The starting design was a 126-residue nanobody that lay across a mostly helical face of its target, a DUF2247 family protein from Pseudomonadota.

Target sequence: MRSQSDILEDIANFKPMAGSWLPLDNLLNELWLAGEPSVSILPTLFGVFERFPADDGAGVLWSIVHGVEALPYNYEPLLRESYSRTPSEMARIMLARLAKSSGAA

Starting nanobody: EVQLVESGGGVVQPGGSLRLSCAASGFTSDDDNYYWYRQAAGIERELIASIYHGGGTEYVKSVKGRFTISRDNSENTMYLQMNSLRAEDTGLYYCAKRQFVSARRRPRPPGIRQYWGQGTLVTVSS

In silico complex, binder last:
């Protein structure tokens, strides 16, 4: 089983080849199942949104949204920093979901 | 408790077709991701197809254009249509569900969970 930092390095270097996003989903799955991820993974995950700001990865980037939302961390400051640095559709969606969840609770 | 039950496996000749089904029971959500994996003898279980929130799909190169994953949320069932089958497709086929439970929602404990079916055997031989 690979270390979290090795998995994160591959995520940070990910590029869809021939339009395929499945290798990113494999990396995300490996990350989620390797144990309890640290909060330090968030900049790398939001970096994927920043590198592909108009894309949802054929739906794969929703795994980042749902995965981060399932973690016990307050991701909002890092998410807002990411959006401020490089606005992306997935970060915008995630911020909207965060605002709606706070109002619905 | 979430359970996944595969069906539709069998023996077919090369060039033939099979349709696998995966019936999910227990807690389900339209946000859940569903996957097909396969395992040939002596090889690690391989992710071959996925279907995501919103209906997006992805496939590995070896099955793209031959296999189609789909889901029917009203029946909590996922499918794998396998066409143009080859001997190399022989193996045990598993469906899997990746469930995300938000830390901001109750009453379920938050987390990321993976559920597996028991598998259905596909044999492609002449």
């Amino acid at each position: 089983m690979r270390s979290q930092s090795d998995i994160l390095e591959d995520i940070a270097n990910f590029k869809p080849m021939a339009g395929s996003w499945l290798p990113l989903d494999n990396l995300l799955n490996e990350l989620w199942l390797a144990g309890e991820p640290s909060v330090s993974i968030l900049p790398t995950l939001f970096g994927v949104f920043e590198r592909f700001p108009a894309d949802d990865g054929a739906g794969v980037l929703w795994s980042i949204v749902h995965g981060v939302e399932a973690l016990p961390y307050n991701y909002e400051p890092l998410l807002r920093e990411s959006y401020s640095r490089t606005p992306s559709e997935m970060a915008r969606i995630m911020l909207a979901r965060l605002a709606k969840s706070s109002g619905a609770a | 408790e979430v359970q996944l039950v595969e069906s539709g496996g069998g023996v077919v000749q090369p060039g033939g077709s099979l349709r696998l089904s995966c019936a999910a029971s227990g807690f389900t959500s339209d946000d859940d991701n569903y996957y097909w994996y396969r395992q040939a003898a002596g090889i690690e279980r391989e992710l071959i197809a996925s279907i995501y929130h919103g209906g997006g799909t992805e496939y590995v190169k070896s099955v793209k254009g031959r296999f189609t994953i789909s889901r029917d949320n009203s029946e909590n069932t996922m499918y794998l249509q396998m066409n143009s089958l080859r001997a190399e497709d022989t193996g045990l086929y598993y469906c899997a569900k990746r469930q995300f439970v938000s830390a901001r929602r109750r009453p379920r404990p938050p987390g990321i969970r993976q559920y597996w079916g028991q598998g259905t055997l596909v044999t492609v031989s002449s």

All structures and outcomes were computed, and none was measured in a laboratory. Residues are numbered sequentially along each chain, without an antibody numbering scheme.

The binder's CDR2 loop met target Trp21, Leu22 and Ala58, while CDR1 reached target Ser63 and His66. Binder Tyr35, Tyr52 and Arg98 converged on target Asp25, and CDR3 laid Phe100 and Ile112 against target Trp32 and Gly67. Each round altered the best design so far.

## Round 1: G56S+Q99T+Q114H

Binder Gly56 in CDR2 grazed target Ala58. In CDR3, Gln99 had no steady partner and Gln114 rested on target Leu33. With these changes, predicted association deteriorated sharply. Ser56 hydrogen-bonded to the target backbone and His114 kept its predecessor's contact, but binder Tyr52, His53 and Glu58 each lost an interaction, suggesting a disturbed CDR2.

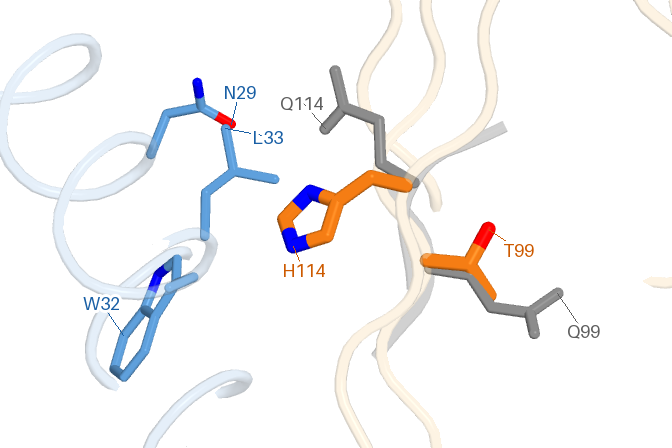
Q114H and Q99T with target Asn29, Trp32 and Leu33; old side chains are gray, new ones orange and target residues blue. Only one of the repeated predictions is pictured each time, with dashes for its possible hydrogen bonds; the text counts only contacts that most of the models share.

## Round 2: N33Y+T57L+Q114S

Binder Asn33 in CDR1 hydrogen-bonded to target Ser63, while Thr57 brushed target Ala58 and Gln114 met target Leu33. Set against the starting design, the variant's computed binding was inferior. Tyr33 spread over target Trp62, Ser63 and His66, possibly crowding binder Phe100, which left that serine. The short Ser114 scarcely reached the target.

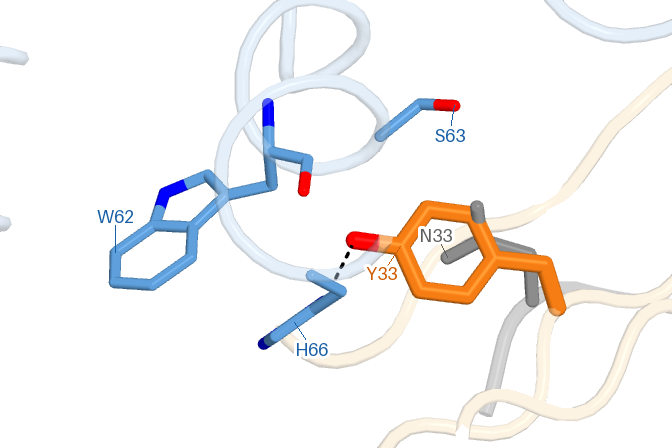
N33Y with target Trp62, Ser63 and His66.

## Round 3: D31E+R104S+P107R

Binder Asp31 touched target His66, Arg104 met target Leu98 and Ser101, and Pro107 had no steady contact. Modelled engagement was reduced. Glu31 gained a salt bridge to target Arg97, but Ser104 gave up the packing against target Leu98, which may have mattered more.

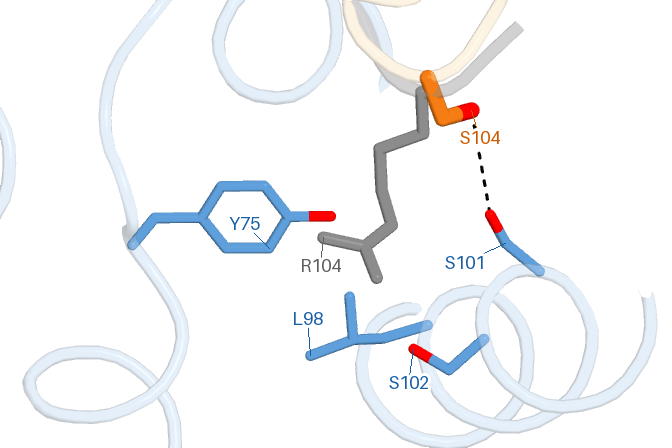
R104S with target Tyr75, Leu98 and Ser101.

## Round 4: Y52F+E58V+G111K

In CDR2, Tyr52 hydrogen-bonded to target Asp25, and Glu58 to the backbone of target Trp21 and Leu22. Binder Gly111 skimmed target Ala70. The variant was predicted to engage far less strongly and could not be placed reliably. Neither new CDR2 side chain could form those hydrogen bonds, a plausible contributor.

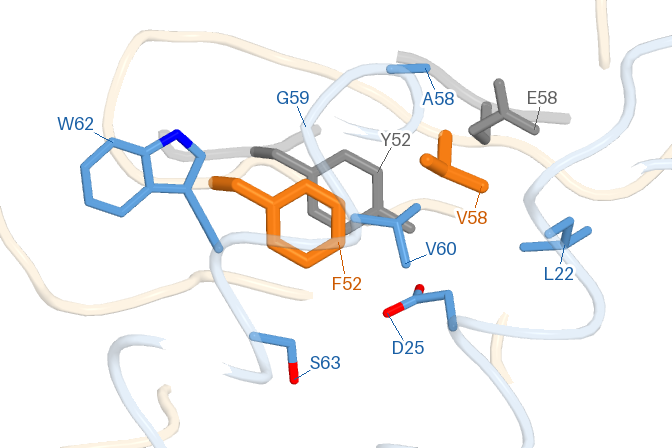
E58V and Y52F with target Leu22, Asp25 and Ala58.

## Round 5: Y52V+F100V+Q114T

Binder Tyr52 covered target Asp25, Gly59 and Val60; Phe100 lay on target Trp32, Ser63, His66 and Gly67; and Gln114 touched target Leu33. The changes were expected to weaken the complex greatly. No dependable arrangement emerged, perhaps because removing both rings left too much surface uncovered.

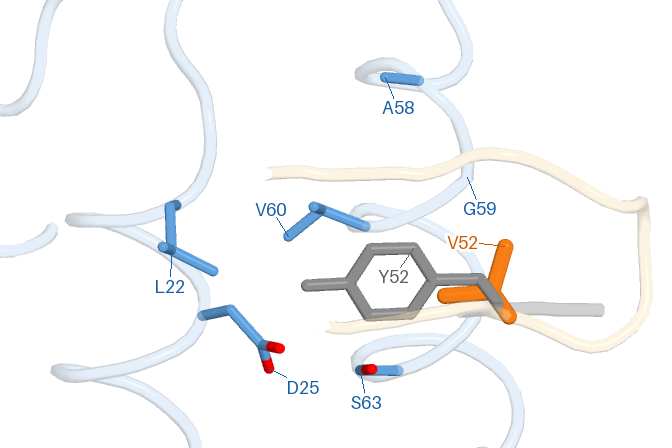
Y52V laid onto the earlier design's pose, with target Asp25, Gly59 and Val60.

## Round 6: N33D+R98Y+Q114E

Binder Asn33 bonded to target Ser63, Arg98 in CDR3 held target Asp25 and Asn29, and Gln114 met target Leu33. Predicted affinity stayed about the same, and the starting design was retained. The variant sat differently, with Asp33 forming a salt bridge to target Arg97 and Tyr98 against target His66, so it revealed little about the original arrangement.

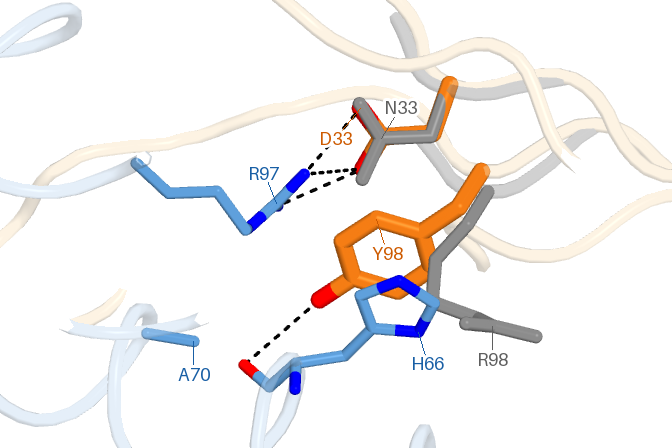
R98Y and N33D with target His66, Ala70 and Arg97, the old binder laid onto the new pose.

## Round 7: G56K+E58D+S102R

Binder Gly56 grazed target Ala58, Glu58 held the backbone of target Trp21 and Leu22, and Ser102 in CDR3 hardly reached target Glu69 and Ala70. Predicted association improved, making this the best design so far. Lys56 formed a salt bridge with target Asp56, Arg102 formed another with target Glu69, and Asp58 preserved the backbone bonds. Pairing long cationic side chains with these acids probably helped, despite the like charge of target Arg97 near binder Arg102.

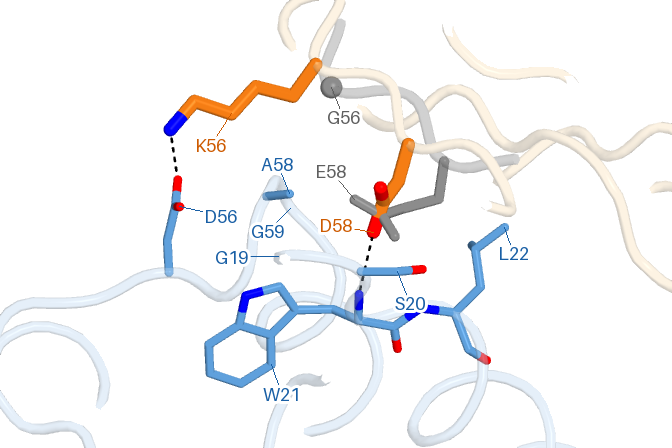
E58D and G56K with target Trp21, Leu22, Asp56 and Ala58.

## Round 8: Y34N+Q99H+A103F

Binder Tyr34 and Gln99 lacked steady partners, while Ala103 shared a backbone hydrogen bond with target Glu69. Computed binding was indistinguishable from that of the round 7 design, which was kept. Phe103 added packing against target Leu71 and Pro72, possibly offset by contacts lost at binder Tyr52 and Phe100.

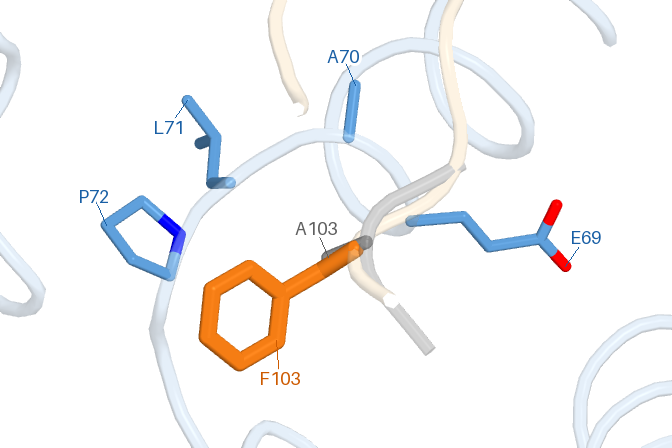
A103F with target Glu69, Leu71 and Pro72.

## Round 9: R98Y+V101S+R104Y

Within CDR3, Arg98 paired with target Asp25, Val101 brushed target Ala70, and Arg104 leaned on target Leu98. Modelled engagement fell steeply, leaving no trustworthy placement. Removing two positive charges may have suited this acid-bearing face poorly.

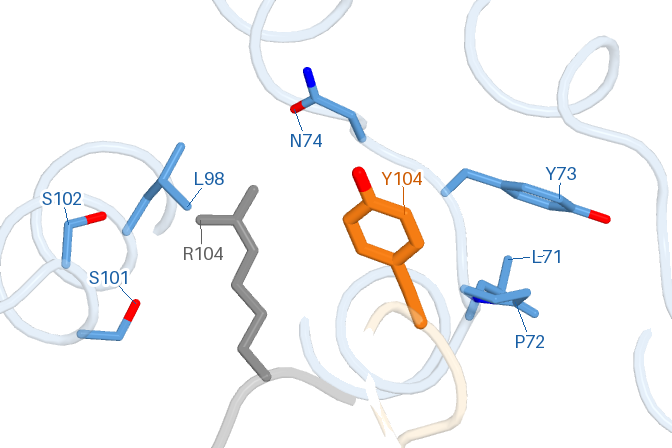
R104Y laid onto the earlier design's pose, with target Pro72, Leu98 and Ser101.

## Round 10: A103F+P109R+Q114L

Binder Ala103 bonded to the backbone of target Glu69, Pro109 had no steady partner, and Gln114 now only grazed target Asn29. The variant was predicted to engage far less strongly than the best design so far. Its position was uncertain, so contacts offered no explanation, although A103F had been tolerated in round 8.

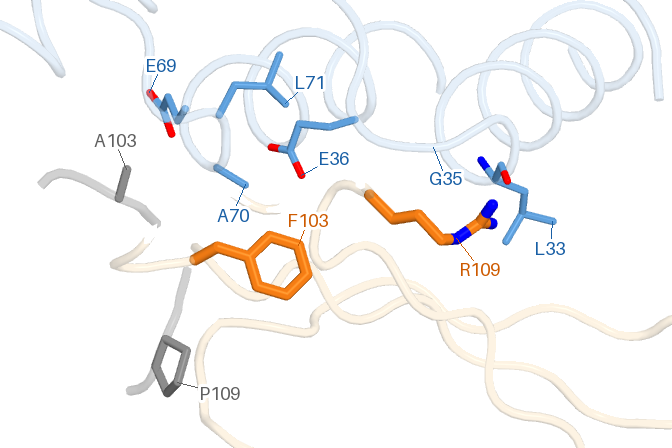
A103F and P109R laid onto the earlier design's pose, with target Leu33, Glu36 and Glu69.

## Round 11: Y52M+R98H+F100S

Binder Tyr52 and Arg98 both bonded to target Asp25, and Phe100 covered target Ser63, His66 and Gly67. A much weaker complex was expected. Met52 and His98 lost the bonds to the aspartate, and Ser100 reached only target His66. The polar and packing losses probably compounded each other.

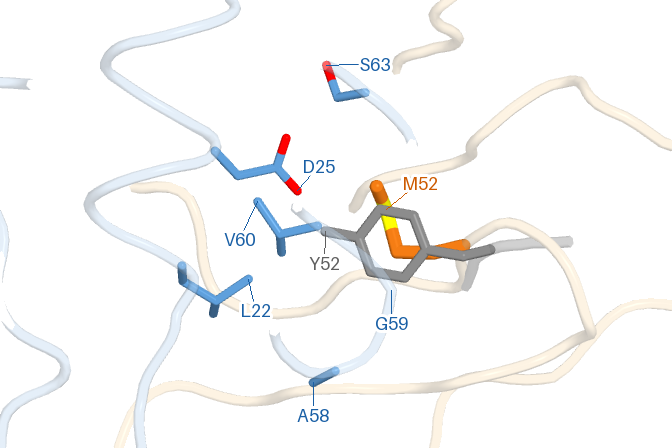
Y52M with target Asp25, Gly59 and Val60.

## Round 12: R98M+A103F+P107R

Binder Arg98 held target Asp25 and Asn29, Ala103 bonded to the backbone of target Glu69, and Pro107 made no lasting contact. The changes raised predicted affinity and were carried forward. Met98 traded the salt bridge for packing against target Asn29, Trp32 and Leu33, Phe103 covered target Ala70, Leu71 and Pro72, and Arg107 remained unpartnered. Broader hydrophobic contact plausibly outweighed the lost charge pair, though no change was isolated.

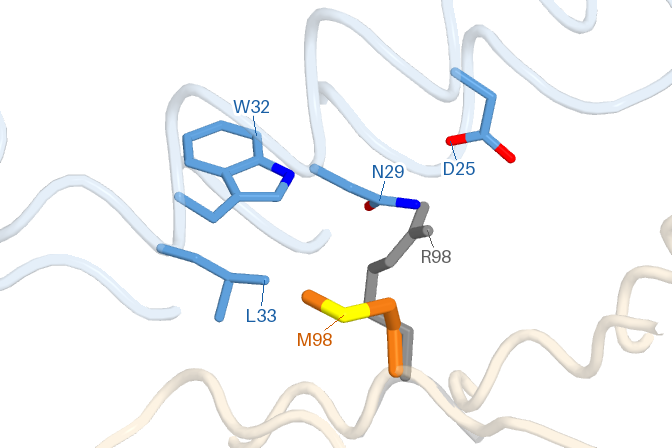
R98M with target Asp25, Asn29, Trp32 and Leu33.

## Round 13: D31Y+Y52T+T57M

Binder Asp31 hydrogen-bonded to target His66 and Tyr52 to target Asp25, while Thr57 skimmed target Ala58. Predicted association held, and the round 12 design stayed. Thr52 touched only target Gly59 and Met57 had no steady contact, but Tyr31 lay against target Trp62 and His66, perhaps compensating. Tyrosine at binder position 52 was thus dispensable in this combination.

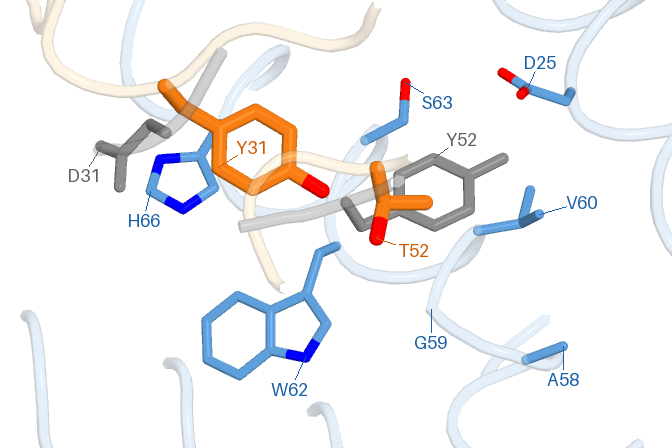
Y52T and D31Y with target Asp25, Gly59, Trp62 and His66.

## Round 14: D31Y+K56S+F103V

Binder Asp31 bonded to target His66, Lys56 paired with target Asp56, and Phe103 spanned target Ala70 to Pro72. Computed binding was inferior to that of the best design so far. Tyr31 kept only packing, Ser56 lost the salt bridge, and Val103 fell short of target Pro72. The missing charge pair was a likely contributor.

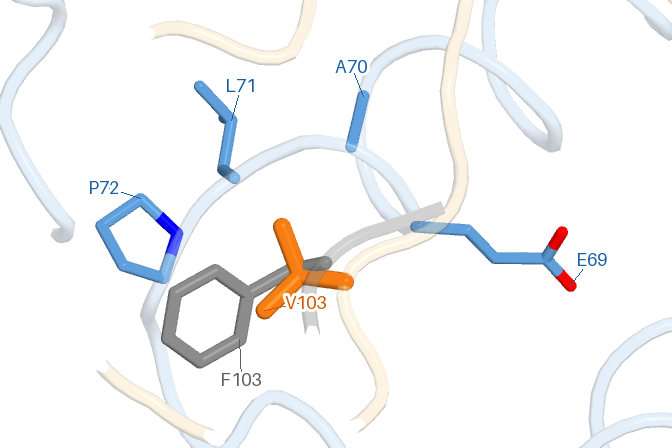
F103V with target Glu69, Ala70, Leu71 and Pro72.

## Round 15: F100T+R102H+Q114F

Binder Phe100 sat against target Trp32, His66 and Gly67, Arg102 paired with target Glu69, and Gln114 touched target Leu33. Modelled engagement was greatly reduced, and no reliable placement was found. Losing a central ring together with a neighboring salt bridge could account for this.

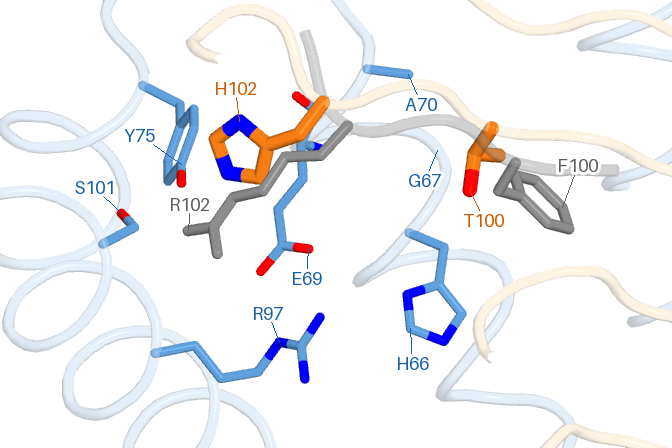
R102H and F100T with target His66, Gly67, Glu69 and Arg97.

## Round 16: Y52P+Y59K+I112V

Binder Tyr52 bonded to target Asp25, the Tyr59 backbone bonded to target Ser20, and Ile112 touched target Trp32, Gly67 and Ala70. The variant was predicted to engage less strongly. Both hydrogen bonds disappeared, although binder Ser50 picked up the aspartate, and Val112 retained only target Trp32. Both loops probably fitted less closely.

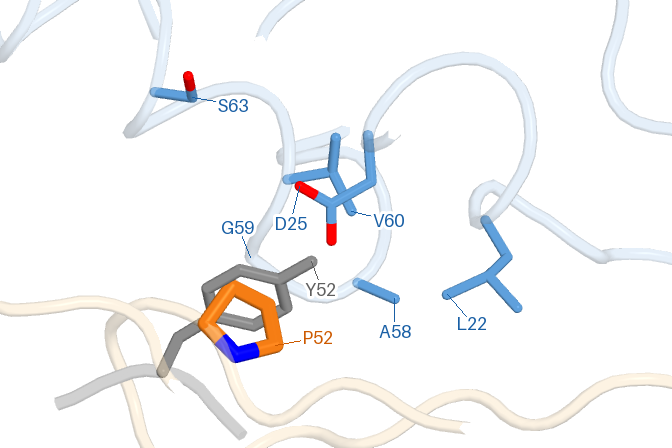
Y52P with target Asp25, Gly59 and Val60.

## Round 17: S50F+V101Y+I112L

Binder Ser50 and Val101 lightly touched target Leu22 and Ala70, respectively, while Ile112 nestled against target Trp32, Gly67 and Ala70. The changes were expected to weaken the complex severely. Two added rings may have crowded the interface, but no dependable structure was available to confirm this.

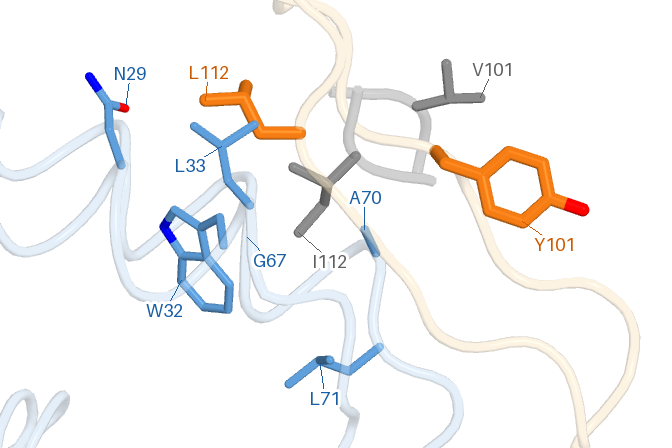
I112L and V101Y with target Trp32, Gly67 and Ala70.

## Round 18: D58Q+V101S+F103P

Binder Asp58 held the backbone of target Trp21 and Leu22, Val101 grazed target Ala70, and Phe103 ran along target Glu69 to Pro72. Predicted affinity was essentially unchanged, and the variant was set aside. Gln58 kept the bond to target Trp21, while Ser101 and Pro103 reached only target Ala70. The contacts did not explain why these losses were tolerated.

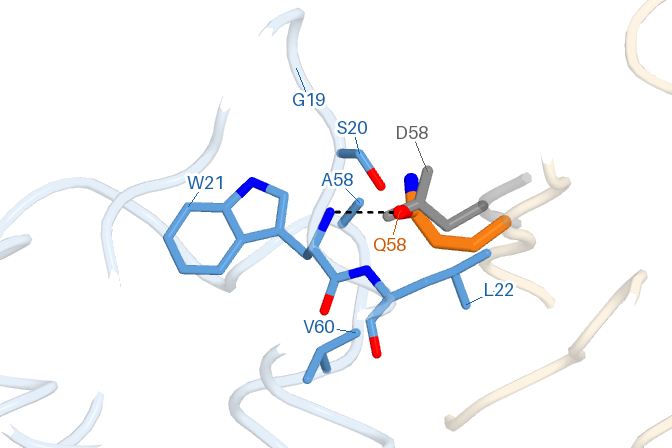
D58Q with target Trp21, Leu22 and Ala58.

## Round 19: G55D+Q99H+P109R

Gly55 in CDR2 and Gln99 and Pro109 in CDR3 all lacked steady target contacts. Predicted association improved over the round 12 design, and the changes were kept. The new residues also lacked partners, but binder His53 regained target Trp62 and His66, and Arg107 bonded to the backbone of target Ala70. The benefit may have come indirectly, through loop shape.

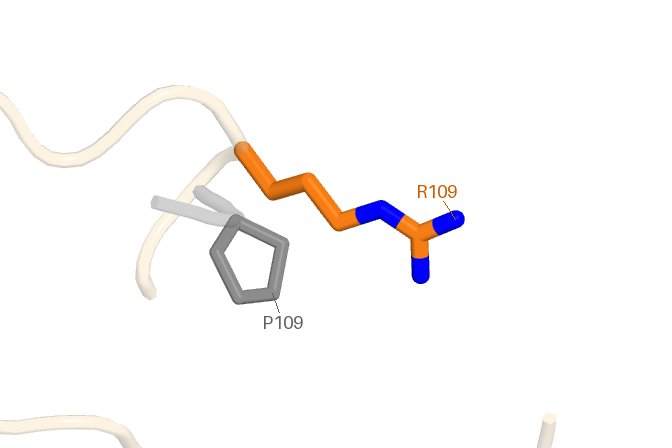
P109R, with no target residue close enough to be drawn.

## The final design and its lessons

The round 19 design was the best overall, with predicted binding far better than at the start. It carried G56K+E58D+S102R, R98M+A103F+P107R and G55D+Q99H+P109R.

Final nanobody: EVQLVESGGGVVQPGGSLRLSCAASGFTSDDDNYYWYRQAAGIERELIASIYHGDKTDYVKSVKGRFTISRDNSENTMYLQMNSLRAEDTGLYYCAKMHFVRFRRRRRRPGIRQYWGQGTLVTVSS

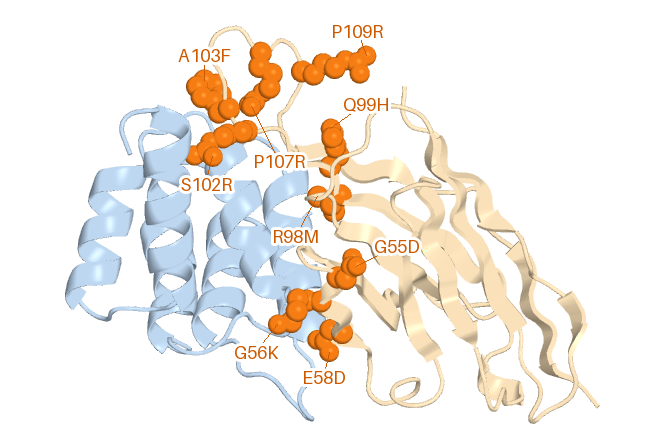
The final complex, with the target pale blue, the binder pale orange and side chains that differ from the start as orange spheres.

Because changes always came in groups, preferences at single positions remain inferences. The predictions favored a hydrophobic CDR3 cluster of Met98, Phe100 and Ile112 around target Trp32. They also favored long cationic side chains at binder positions 56 and 102, facing target Asp56 and Glu69, and a hydrogen-bonding side chain at binder position 58 for the backbone around target Trp21. Binder Tyr35 and Tyr52 supplied hydroxyls to target Asp25, and Phe103 covered target Leu71 and Pro72, although positions 52 and 103 each accepted a smaller residue in one combination.

The predictions disfavored every combination that shrank binder Phe100, replaced Ile112 or Arg104, put serine at position 56, or put valine at position 58. Adding rings at binder positions 50 and 101 also accompanied a large loss. The favored designs kept the central packing intact and added complementary charges around it.